Designing an antibody Fv against nucleoside diphosphate kinase

Target, nucleoside diphosphate kinase: MSFETTLVLIKPDAIQRNLSGKIINRIENTGLKIVGLKMIKIDKKLAKKHYQEHQEKPFFENLVDFISSSPVLAIAISGPNSIQKIRTLMGQTNPLDSPPGTIRGDYGIDLERNLIHGSANDSDALRELELFFDKKEIQNFKKSIDEWTGWTTEA

Starting design (heavy chain H: and light chain L:, each numbered sequentially): VH: EVQLVESGPALVKPTQTLTLTCSFSGFSLDTDYIGLSWIRQPPGKALEWLALILYYKKKDYITYSSSLKTRLTISKDTSKSQVVLTMTNMDPVDTATYYCARRFENPTEGEDGLDLWGRGTLVTVSS VL: QPVLTQPPSASGTPGQRVTISCSGSSSNIGNSSVSWYQQVPGTAPKLLIYGNSNRQSGVPDRFSGSKSATSASLAISGLQSEDEADYYCAAGDIKSGEYDVFGGGTKLTVL

Predicted structure:
């Protein structure tokens, strides 16, 4: 349908387990376009904004501590239906419920150590991209395979 | 099989204390991010959330509806596979169908809900 | 009484698309994910949508959810007679700490 951009975080557990390359490969195999990629250390302020809906819940501080415990890879991914495609590729939030062939089903440990975050919907993607990326860090470019992956545009 | 069954008195007199039991089977309430809520629905009216008992890191965390918290107590006995709700000083306006429901939290993705419901038990408060 | 506002009723004919709105505030829908429940009269509620837009297992594709700012919407496309039910939205409230604040419910009639 319309081109959309989603946020992916390769989370501390995936970084510490040396899974970032495998995850990036899985993302590229979908035909979606990586339009931003950086390694960052998420500070406590940013982590609390990211998890703000849980601020009154008993597990809030653990979530904040976890996501800020190691550098992560923040990735901006564009393409038709990118938000849903990434969420399908990730699998279900709990790896025990995730099918084989998904990132979480193949490599995930448990609900907390589930490797990857992907924006849930278009409003979350917009908010999360603003949290993690400056406008200048998002690239707009053509790839040779765009006509094969549904990126067809008038040139 | 995974299920929840509410039990308790069908009739309660005004000022009495209501005790409801939710019996659960086929899953554990000693699982992180899993909890049990009570919800009521007066006849012909909307759902009203009452309480939650949520397990996280070997502890139970309890939250009550702000408007009813002074009247409510929730407890869990995993050895009996039961959650108990007590509501004091019952009044005819408390007549409702009372449901227990399992709550899940997927906090890394901002997902939550009541994914398993009992059939409910009607409690009538009348003299 | 409900903090989230839903229209008390909605209607449509078979095959039409119907939307049910749910209005809240920054402390609930604006900062917490929305779930939707279907209640066929005489039965317990059943989860349809969680995390604003995810369908629960077994829920048909014609049900979809969305959220914008402090409002959420349930859409039912290809309306069928069995979709006649009451529909409730729910969200947590980060100001009060309450986990499930329900809307007032919408009675959907299929004409």
């Amino acid at each position: 349908m319309s081109f959309e951009t989603t946020l992916v975080l390769i989370k501390p557990d995936a970084i510490q387990r040396n899974l970032s390359g495998k995850i990036i490969n899985r993302i590229e195999n979908t035909g979606l376009k990586i339009v931003g990629l950086k390694m960052i250390k998420i500070d406590k302020k940013l982590a609390k904004k990211h998890y703000q809906e849980h601020q009154e819940k008993p597990f809030f501080e653990n979530l904040v501590d976890f996501i800020s415990s190691s550098p992560v890879l923040a990735i901006a991914i564009s393409g038709p239906n990118s938000i849903q495609k990434i969420r399908t590729l990730m699998g279900q939030t709990n790896p025990l419920d995730s099918p084989p062939g998904t990132i979480r089903g193949d490599y995930g440990i448990d609900l907390e150590r589930n490797l990857i975050h992907g924006s849930a919907n278009d409003s979350d993607a917009l908010r999360e991209l603003e949290l993690f990326f400056d406008k200048k860090e998002i690239q707009n470019f053509k790839k040779s395979i765009d006509e094969w992956t549904g990126w067809t545009t008038e040139a | 099989e995974v299920q929840l069954v509410e039990s308790g008195p069908a009739l309660v007199k005004p000022t009495q204390t209501l005790t409801l039991t939710c019996s659960f089977s086929g899953f554990s309430l000693d699982t992180d991010y899993i909890g049990l809520s009570w919800i009521r629905q007066p006849p012909g009216k909307a759902l009203e959330w009452l309480a939650l008992i949520l397990y996280y890191k070997k502890k139970d965390y309890i939250t009550y509806s702000s408007s009813l918290k002074t009247r409510l107590t929730i407890s869990k006995d995993t050895s009996k596979s039961q959650v108990v709700l007590t509501m004091t000083n019952m009044d005819p306006v408390d007549t409702a169908t009372y449901y227990c429901a399992r709550r899940f939290e997927n906090p890394t993705e901002g997902e939550d809900g009541l994914d398993l419901w009992g059939r409910g038990t009607l409690v009538t408060v009348s003299s | 009484q409900p903090v989230l506002t839903q229209p008390p009723s909605a209607s449509g004919t078979p095959g039409q698309r119907v939307t049910i709105s749910c209005s809240g505030s920054s402390s609930n829908i604006g900062n917490s994910s929305v779930s939707w429940y279907q209640q066929v009269p005489g039965t317990a509620p059943k989860l349809l949508i969680y995390g604003n837009s995810n369908r629960q297992s077994g829920v048909p594709d014609r049900f979809s959810g969305s959220k914008s700012a402090t409002s959420a919407s349930l859409a039912i496309s290809g309306l069928q007679s069995e979709d006649e039910a009451d529909y409730y939205c729910a969200a947590g409230d980060i100001k009060s700490g309450e986990y499930d604040v329900f809307g007032g419910g919408t009675k959907l009639t299929v004409l």

All structures and binding effects described here are predicted by computation, and none has been measured in a laboratory.

1. Problem: The starting design is the first template. What does the change H:E109D, in CDR-H3, do to it?

Solution: Predicted binding is improved, and the mutant becomes the template. The glutamate formed salt bridges with target R87 and R104. The shorter aspartate gives up the R87 bridge, keeps the R104 bridge and adds a hydrogen bond to T93. Its length may suit this polar site better, although contacts also shift elsewhere: L:S32 now meets target E53, for example.

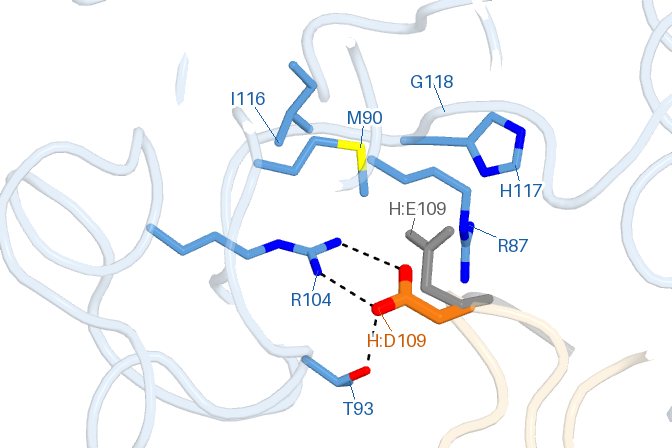
H:E109D near target R87, T93 and R104, with the old side chain gray, the new one orange and target residues blue. Throughout, dashed lines are the polar contacts of just the one model drawn; the description keeps to bonds found in a majority of the models.

2. Problem: How does the template respond to H:N106R in CDR-H3 together with L:N31I and L:S32A in CDR-L1?

Solution: The mutant comes out ahead in the prediction, and all three changes are carried forward. L:I31 trades the asparagine's hydrogen bond to target Q52 for wider contact with Q52, E53 and R127, plausibly along their nonpolar stems. L:A32 still lies against E53, and H:R106 against T93. No single change can be given the credit.

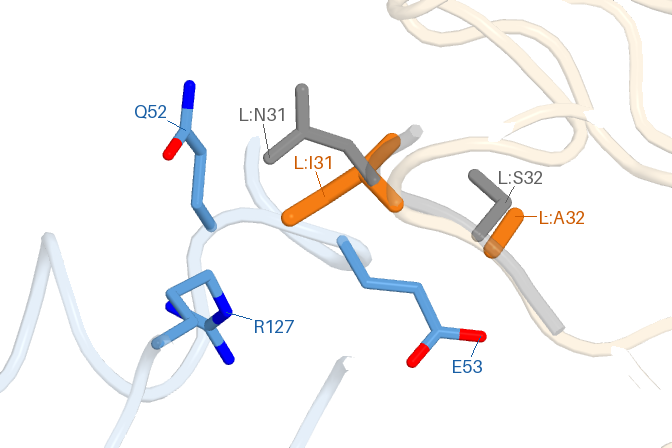
L:N31I and L:S32A with target Q52, E53 and R127.

3. Problem: What follows from L:N52S in CDR-L2?

Solution: Computed binding goes up, making this the new template. Both asparagine and serine only graze target N121, so the local contacts do not explain the gain. However, framework residue L:K67 now rests against target S123 and forms a salt bridge with D124. A smaller residue at L:52 may let this edge of the light chain settle closer.

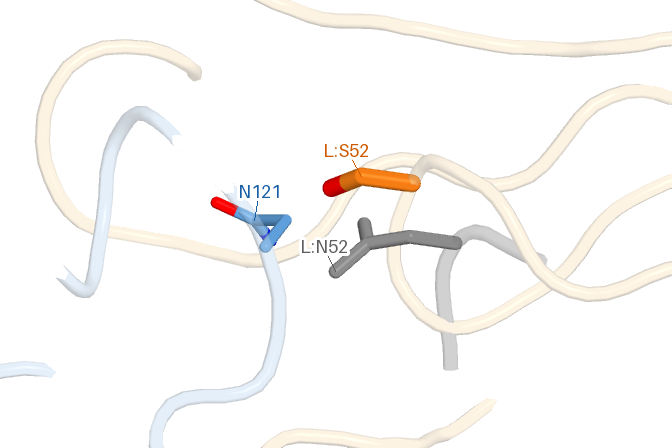
L:N52S beside target N121.

4. Problem: What happens when H:E111Y puts an aromatic ring into CDR-H3?

Solution: Predicted binding is unchanged, and the template keeps H:E111. The salt bridge to target R87 is replaced by a hydrogen bond and close contact with the same arginine. Tyrosine's hydroxyl and flat ring both suit arginine, and they apparently make up for the lost charge pair.

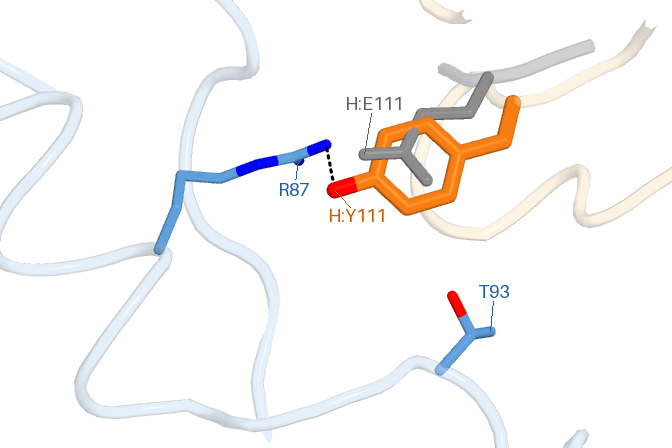
H:E111Y with target R87 and T93.

5. Problem: How does L:S52A, which removes a hydroxyl, compare with the template?

Solution: The two rank about level, so L:S52 stays. Alanine brushes target N121 as lightly as serine does. The hydroxyl seems dispensable, consistent with small size being what helps here.

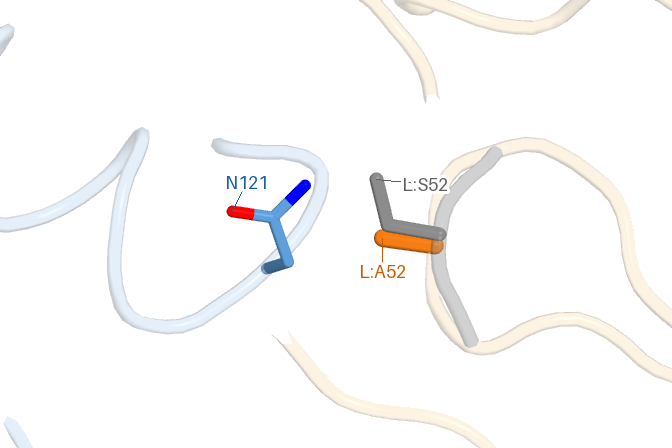
L:S52A beside target N121.

6. Problem: What is the combined effect of H:R106Q and H:D112Y in CDR-H3 and L:Y99W in CDR-L3?

Solution: This mutant is a poorer predicted binder and is set aside. Each change looks reasonable locally. H:Q106 hydrogen-bonds to target T93 and reaches L111, H:Y112 removes a negative charge near E53, and L:W99 touches P58 as well as K57. Yet H:P107 no longer presses against H54, H:D109 loses a backbone hydrogen bond it has by now formed with R87, and L:K67 leaves S123. The changes may disturb the overall fit, but the blame cannot be divided.

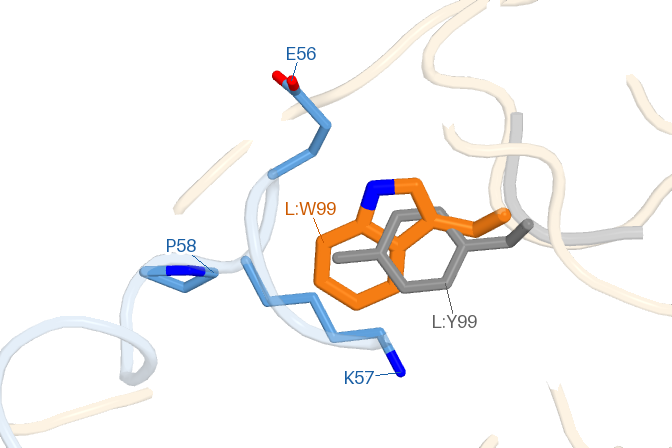
L:Y99W with target E56, K57 and P58.

7. Problem: What does L:I94G do in CDR-L3?

Solution: Computed binding goes down, and L:I94 is retained. Isoleucine lies across target Q52, E53 and Q55, whereas glycine makes only faint contact with Q55 and E56. Elsewhere, L:I31 loses touch with R127 and H:Y33 with L111. This target loop, though polar, appears to favor a nonpolar side chain covering it.

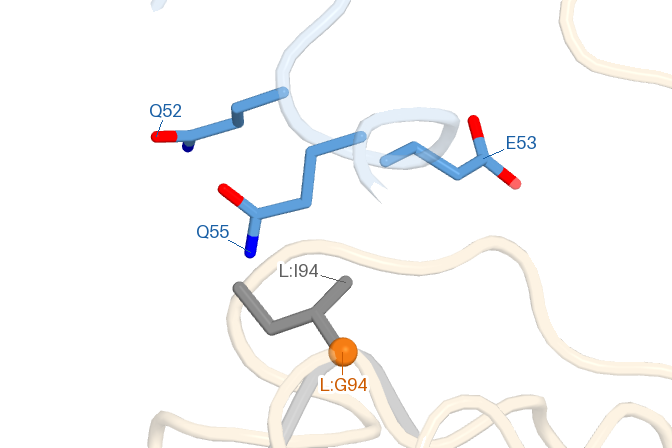
L:I94G with target Q52, E53 and Q55.

8. Problem: How does the current template fare with H:D109E, a return to the original residue?

Solution: The mutant ranks worse, so aspartate remains. Glutamate again bridges to both target R87 and R104, but this position loses its hydrogen bond to T93 and its backbone bond to R87. The result agrees with the first mutant and suggests that placement matters more here than an extra salt bridge.

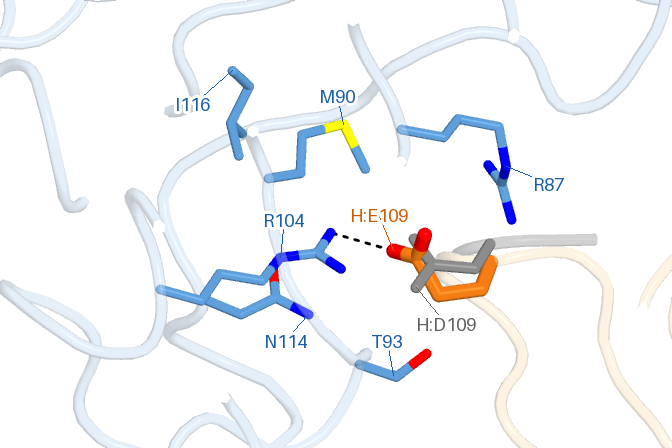
H:D109E with target R87, T93 and R104.

9. Problem: What if H:D109N removes the charge while keeping the shape?

Solution: Computed binding holds steady, and the template stands. Asparagine preserves the bonds to target R87 and T93 and replaces the R104 salt bridge with a hydrogen bond. Nearby, H:T108 gains a bond to the backbone of L111, while H:P107 loses its bond to H54. Suitable length and hydrogen bonding seem sufficient at H:109, even without a charge.

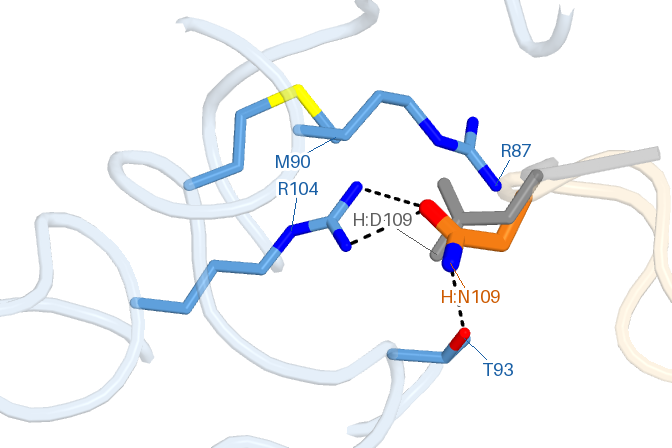
H:D109N with target R87, T93 and R104.

10. Problem: What is the effect of shortening a CDR-L1 side chain with L:I31V?

Solution: Predicted binding is essentially the same, and L:I31 is kept. Valine still covers target Q52 and E53 but falls short of R127. That outer contact probably contributes little.

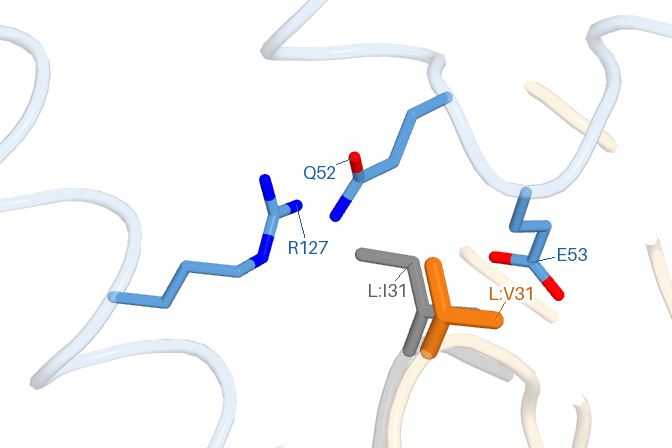
L:I31V with target Q52, E53 and R127.

11. Problem: How do H:T108S in CDR-H3 and L:I31K plus L:A32R in CDR-L1 perform together?

Solution: The mutant comes out far behind in the prediction and is dropped. H:S108 keeps the hydrogen bond to target N114, but L:K31 scarcely meets the Q52 and E53 surface that isoleucine covered. L:R32 bonds to the backbone of E53 and Q55, yet brings its positive charge close to K57. L:S33 loses its backbone bond to E53, and H:D109 its bond to R87. Lost packing and charge repulsion are plausible causes, though none of the changes is tested alone.

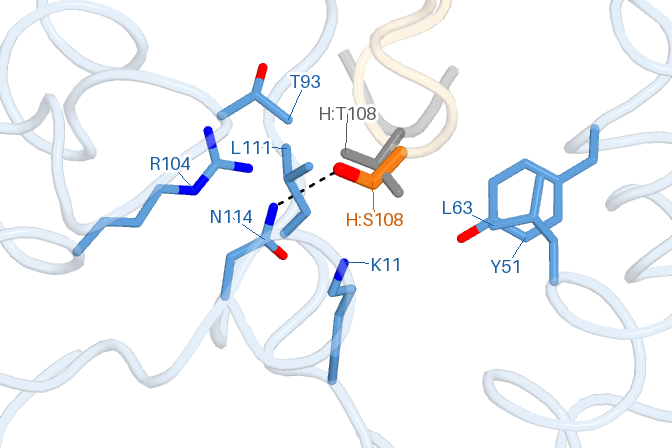
H:T108S amid target K11, L63, L111 and N114.

12. Problem: What results from L:A32V, L:S52Y and L:Y99H, one change in each light-chain CDR?

Solution: Predicted binding is reduced, and the template is left as it was. The changed positions keep their target partners: L:V32 meets E53, L:Y52 skims N121 and L:H99 meets K57. In CDR-H3, H:D112 gains a salt bridge with K57, but H:P107 loses packing against H54 and H:D109 loses its bond to R87. The contacts leave it unclear which change is responsible.

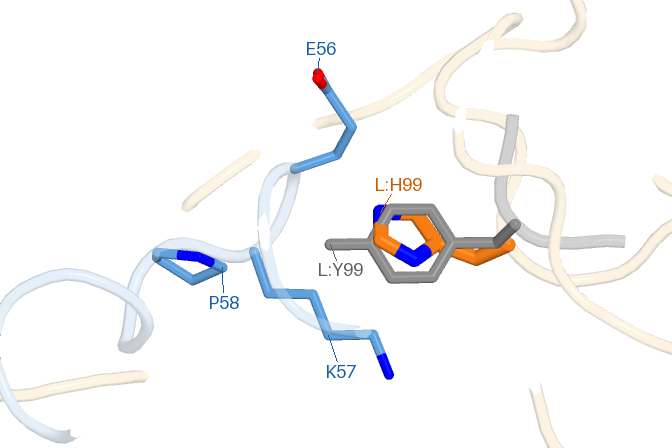
L:Y99H with target E56, K57 and P58.

13. Problem: What does L:Y99Q do on its own?

Solution: It gives a poorer predicted binder, so tyrosine stays. The ring lay against target K57, which glutamine hardly reaches. L:I94 gains a backbone bond to Q55, while H:D109 loses its bond to R87. A broad ring probably suits the lysine's hydrocarbon stem. Tryptophan and histidine also keep that contact, but appear only in combined mutants that rank worse, so neither is an established substitute.

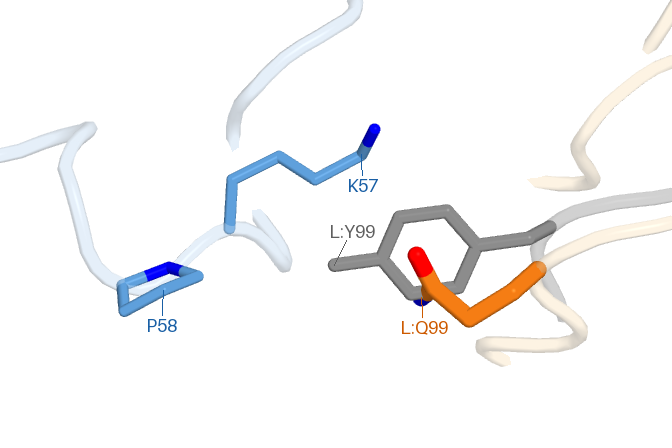
L:Y99Q with target K57 and P58.

14. Problem: How does the smaller polar residue introduced by H:D109S compare?

Solution: The mutant ranks worse and is not adopted. Serine still touches and hydrogen-bonds to target T93, but the links to R104 and R87 disappear. Across the variants at H:109, serine seems too short and glutamate too long, while aspartate and asparagine engage T93 and R104 with the backbone bond to R87 intact.

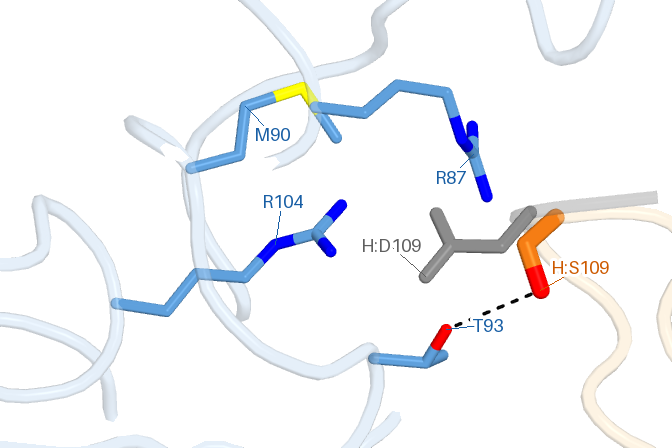
H:D109S with target R87, T93 and R104.

15. Problem: What comes of H:Y33N in CDR-H1?

Solution: Computed binding goes down, and the template retains H:Y33. Tyrosine rests against target F59 and L111 and hydrogen-bonds to E112. Asparagine keeps only the F59 contact, and the H:D109 bond to R87 is lost too. The site appears to reward a large ring with a polar tip, able to cover a hydrophobic patch and reach the acid beside it.

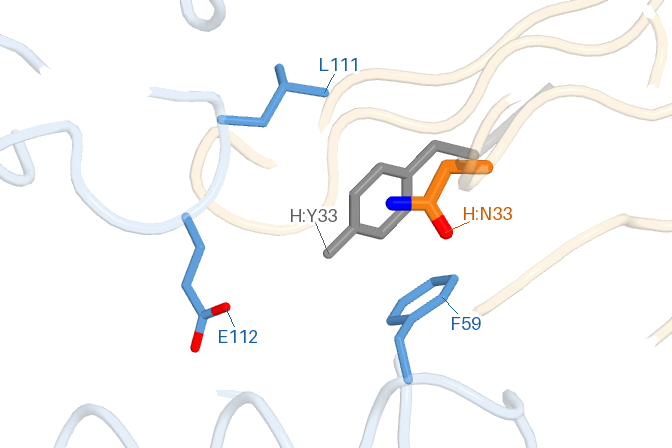
H:Y33N with target F59, L111 and E112.

16. Problem: What is the outcome of H:T108I and H:G110M in CDR-H3 combined with L:Y99A in CDR-L3?

Solution: Predicted binding is reduced, and none of the changes is kept. H:I108 contacts target L63 and E112 but cannot make threonine's hydrogen bond to N114. H:M110 reaches Y51 and H54, where glycine only grazed E53. L:A99 loses K57 and finds no stable partner, and L:I94 slips off Q52. The new nonpolar contacts apparently fail to offset these losses, although the individual effects remain unresolved.

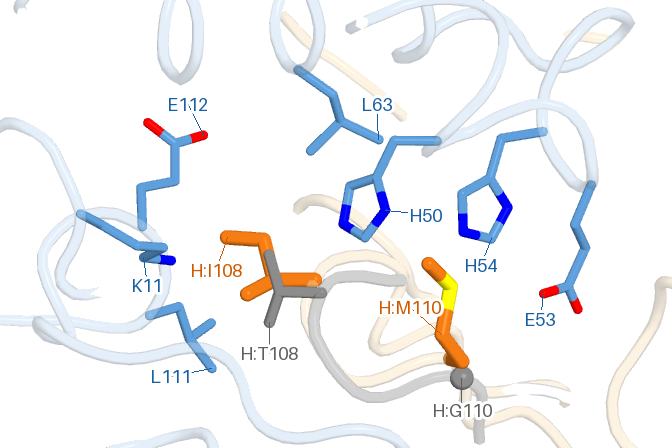
H:T108I and H:G110M with target E53, H54, L63 and E112.

The best design overall is the third mutant, carrying H:N106R, H:E109D, L:N31I, L:S32A and L:N52S. It is a far better predicted binder than the starting design, and its interface is modelled with confidence.

Final design: VH: EVQLVESGPALVKPTQTLTLTCSFSGFSLDTDYIGLSWIRQPPGKALEWLALILYYKKKDYITYSSSLKTRLTISKDTSKSQVVLTMTNMDPVDTATYYCARRFERPTDGEDGLDLWGRGTLVTVSS VL: QPVLTQPPSASGTPGQRVTISCSGSSSNIGIASVSWYQQVPGTAPKLLIYGSSNRQSGVPDRFSGSKSATSASLAISGLQSEDEADYYCAAGDIKSGEYDVFGGGTKLTVL

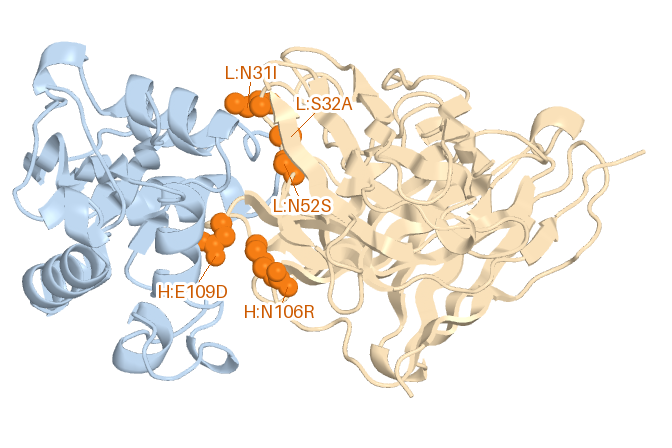
The whole final complex, with the target pale blue, the binder pale orange and the side chains that differ from the start as orange spheres.

What does this target want from a binder? At its R87, T93 and R104 site, the predictions favor aspartate or asparagine at H:109, with glutamate or tyrosine at H:111 facing R87. Along the target's Q52 to K57 loop they favor isoleucine or valine at L:31, isoleucine at L:94 and tyrosine at L:99. Tyrosine is preferred at H:33, spanning target F59, L111 and E112, and serine or alanine at L:52.

The modelled interface also rests on H:L54, H:Y56 and H:Y61 around target P58, H:P107 against H54, F59 and L63, and the hydrogen bond from H:T108 to N114. Salt bridges join H:E105 to K57 and L:K67 to D124. None of these binder residues is changed alone, so their preferences are less certain.

The predictions argue against glutamate or serine at H:109 and against smaller replacements such as H:Y33N, L:I94G and L:Y99Q. More tentatively, they discourage long positive side chains at L:31 and L:32. On this target, they tend to favor side chains that fit their site and preserve neighboring contacts over those that merely add a salt bridge.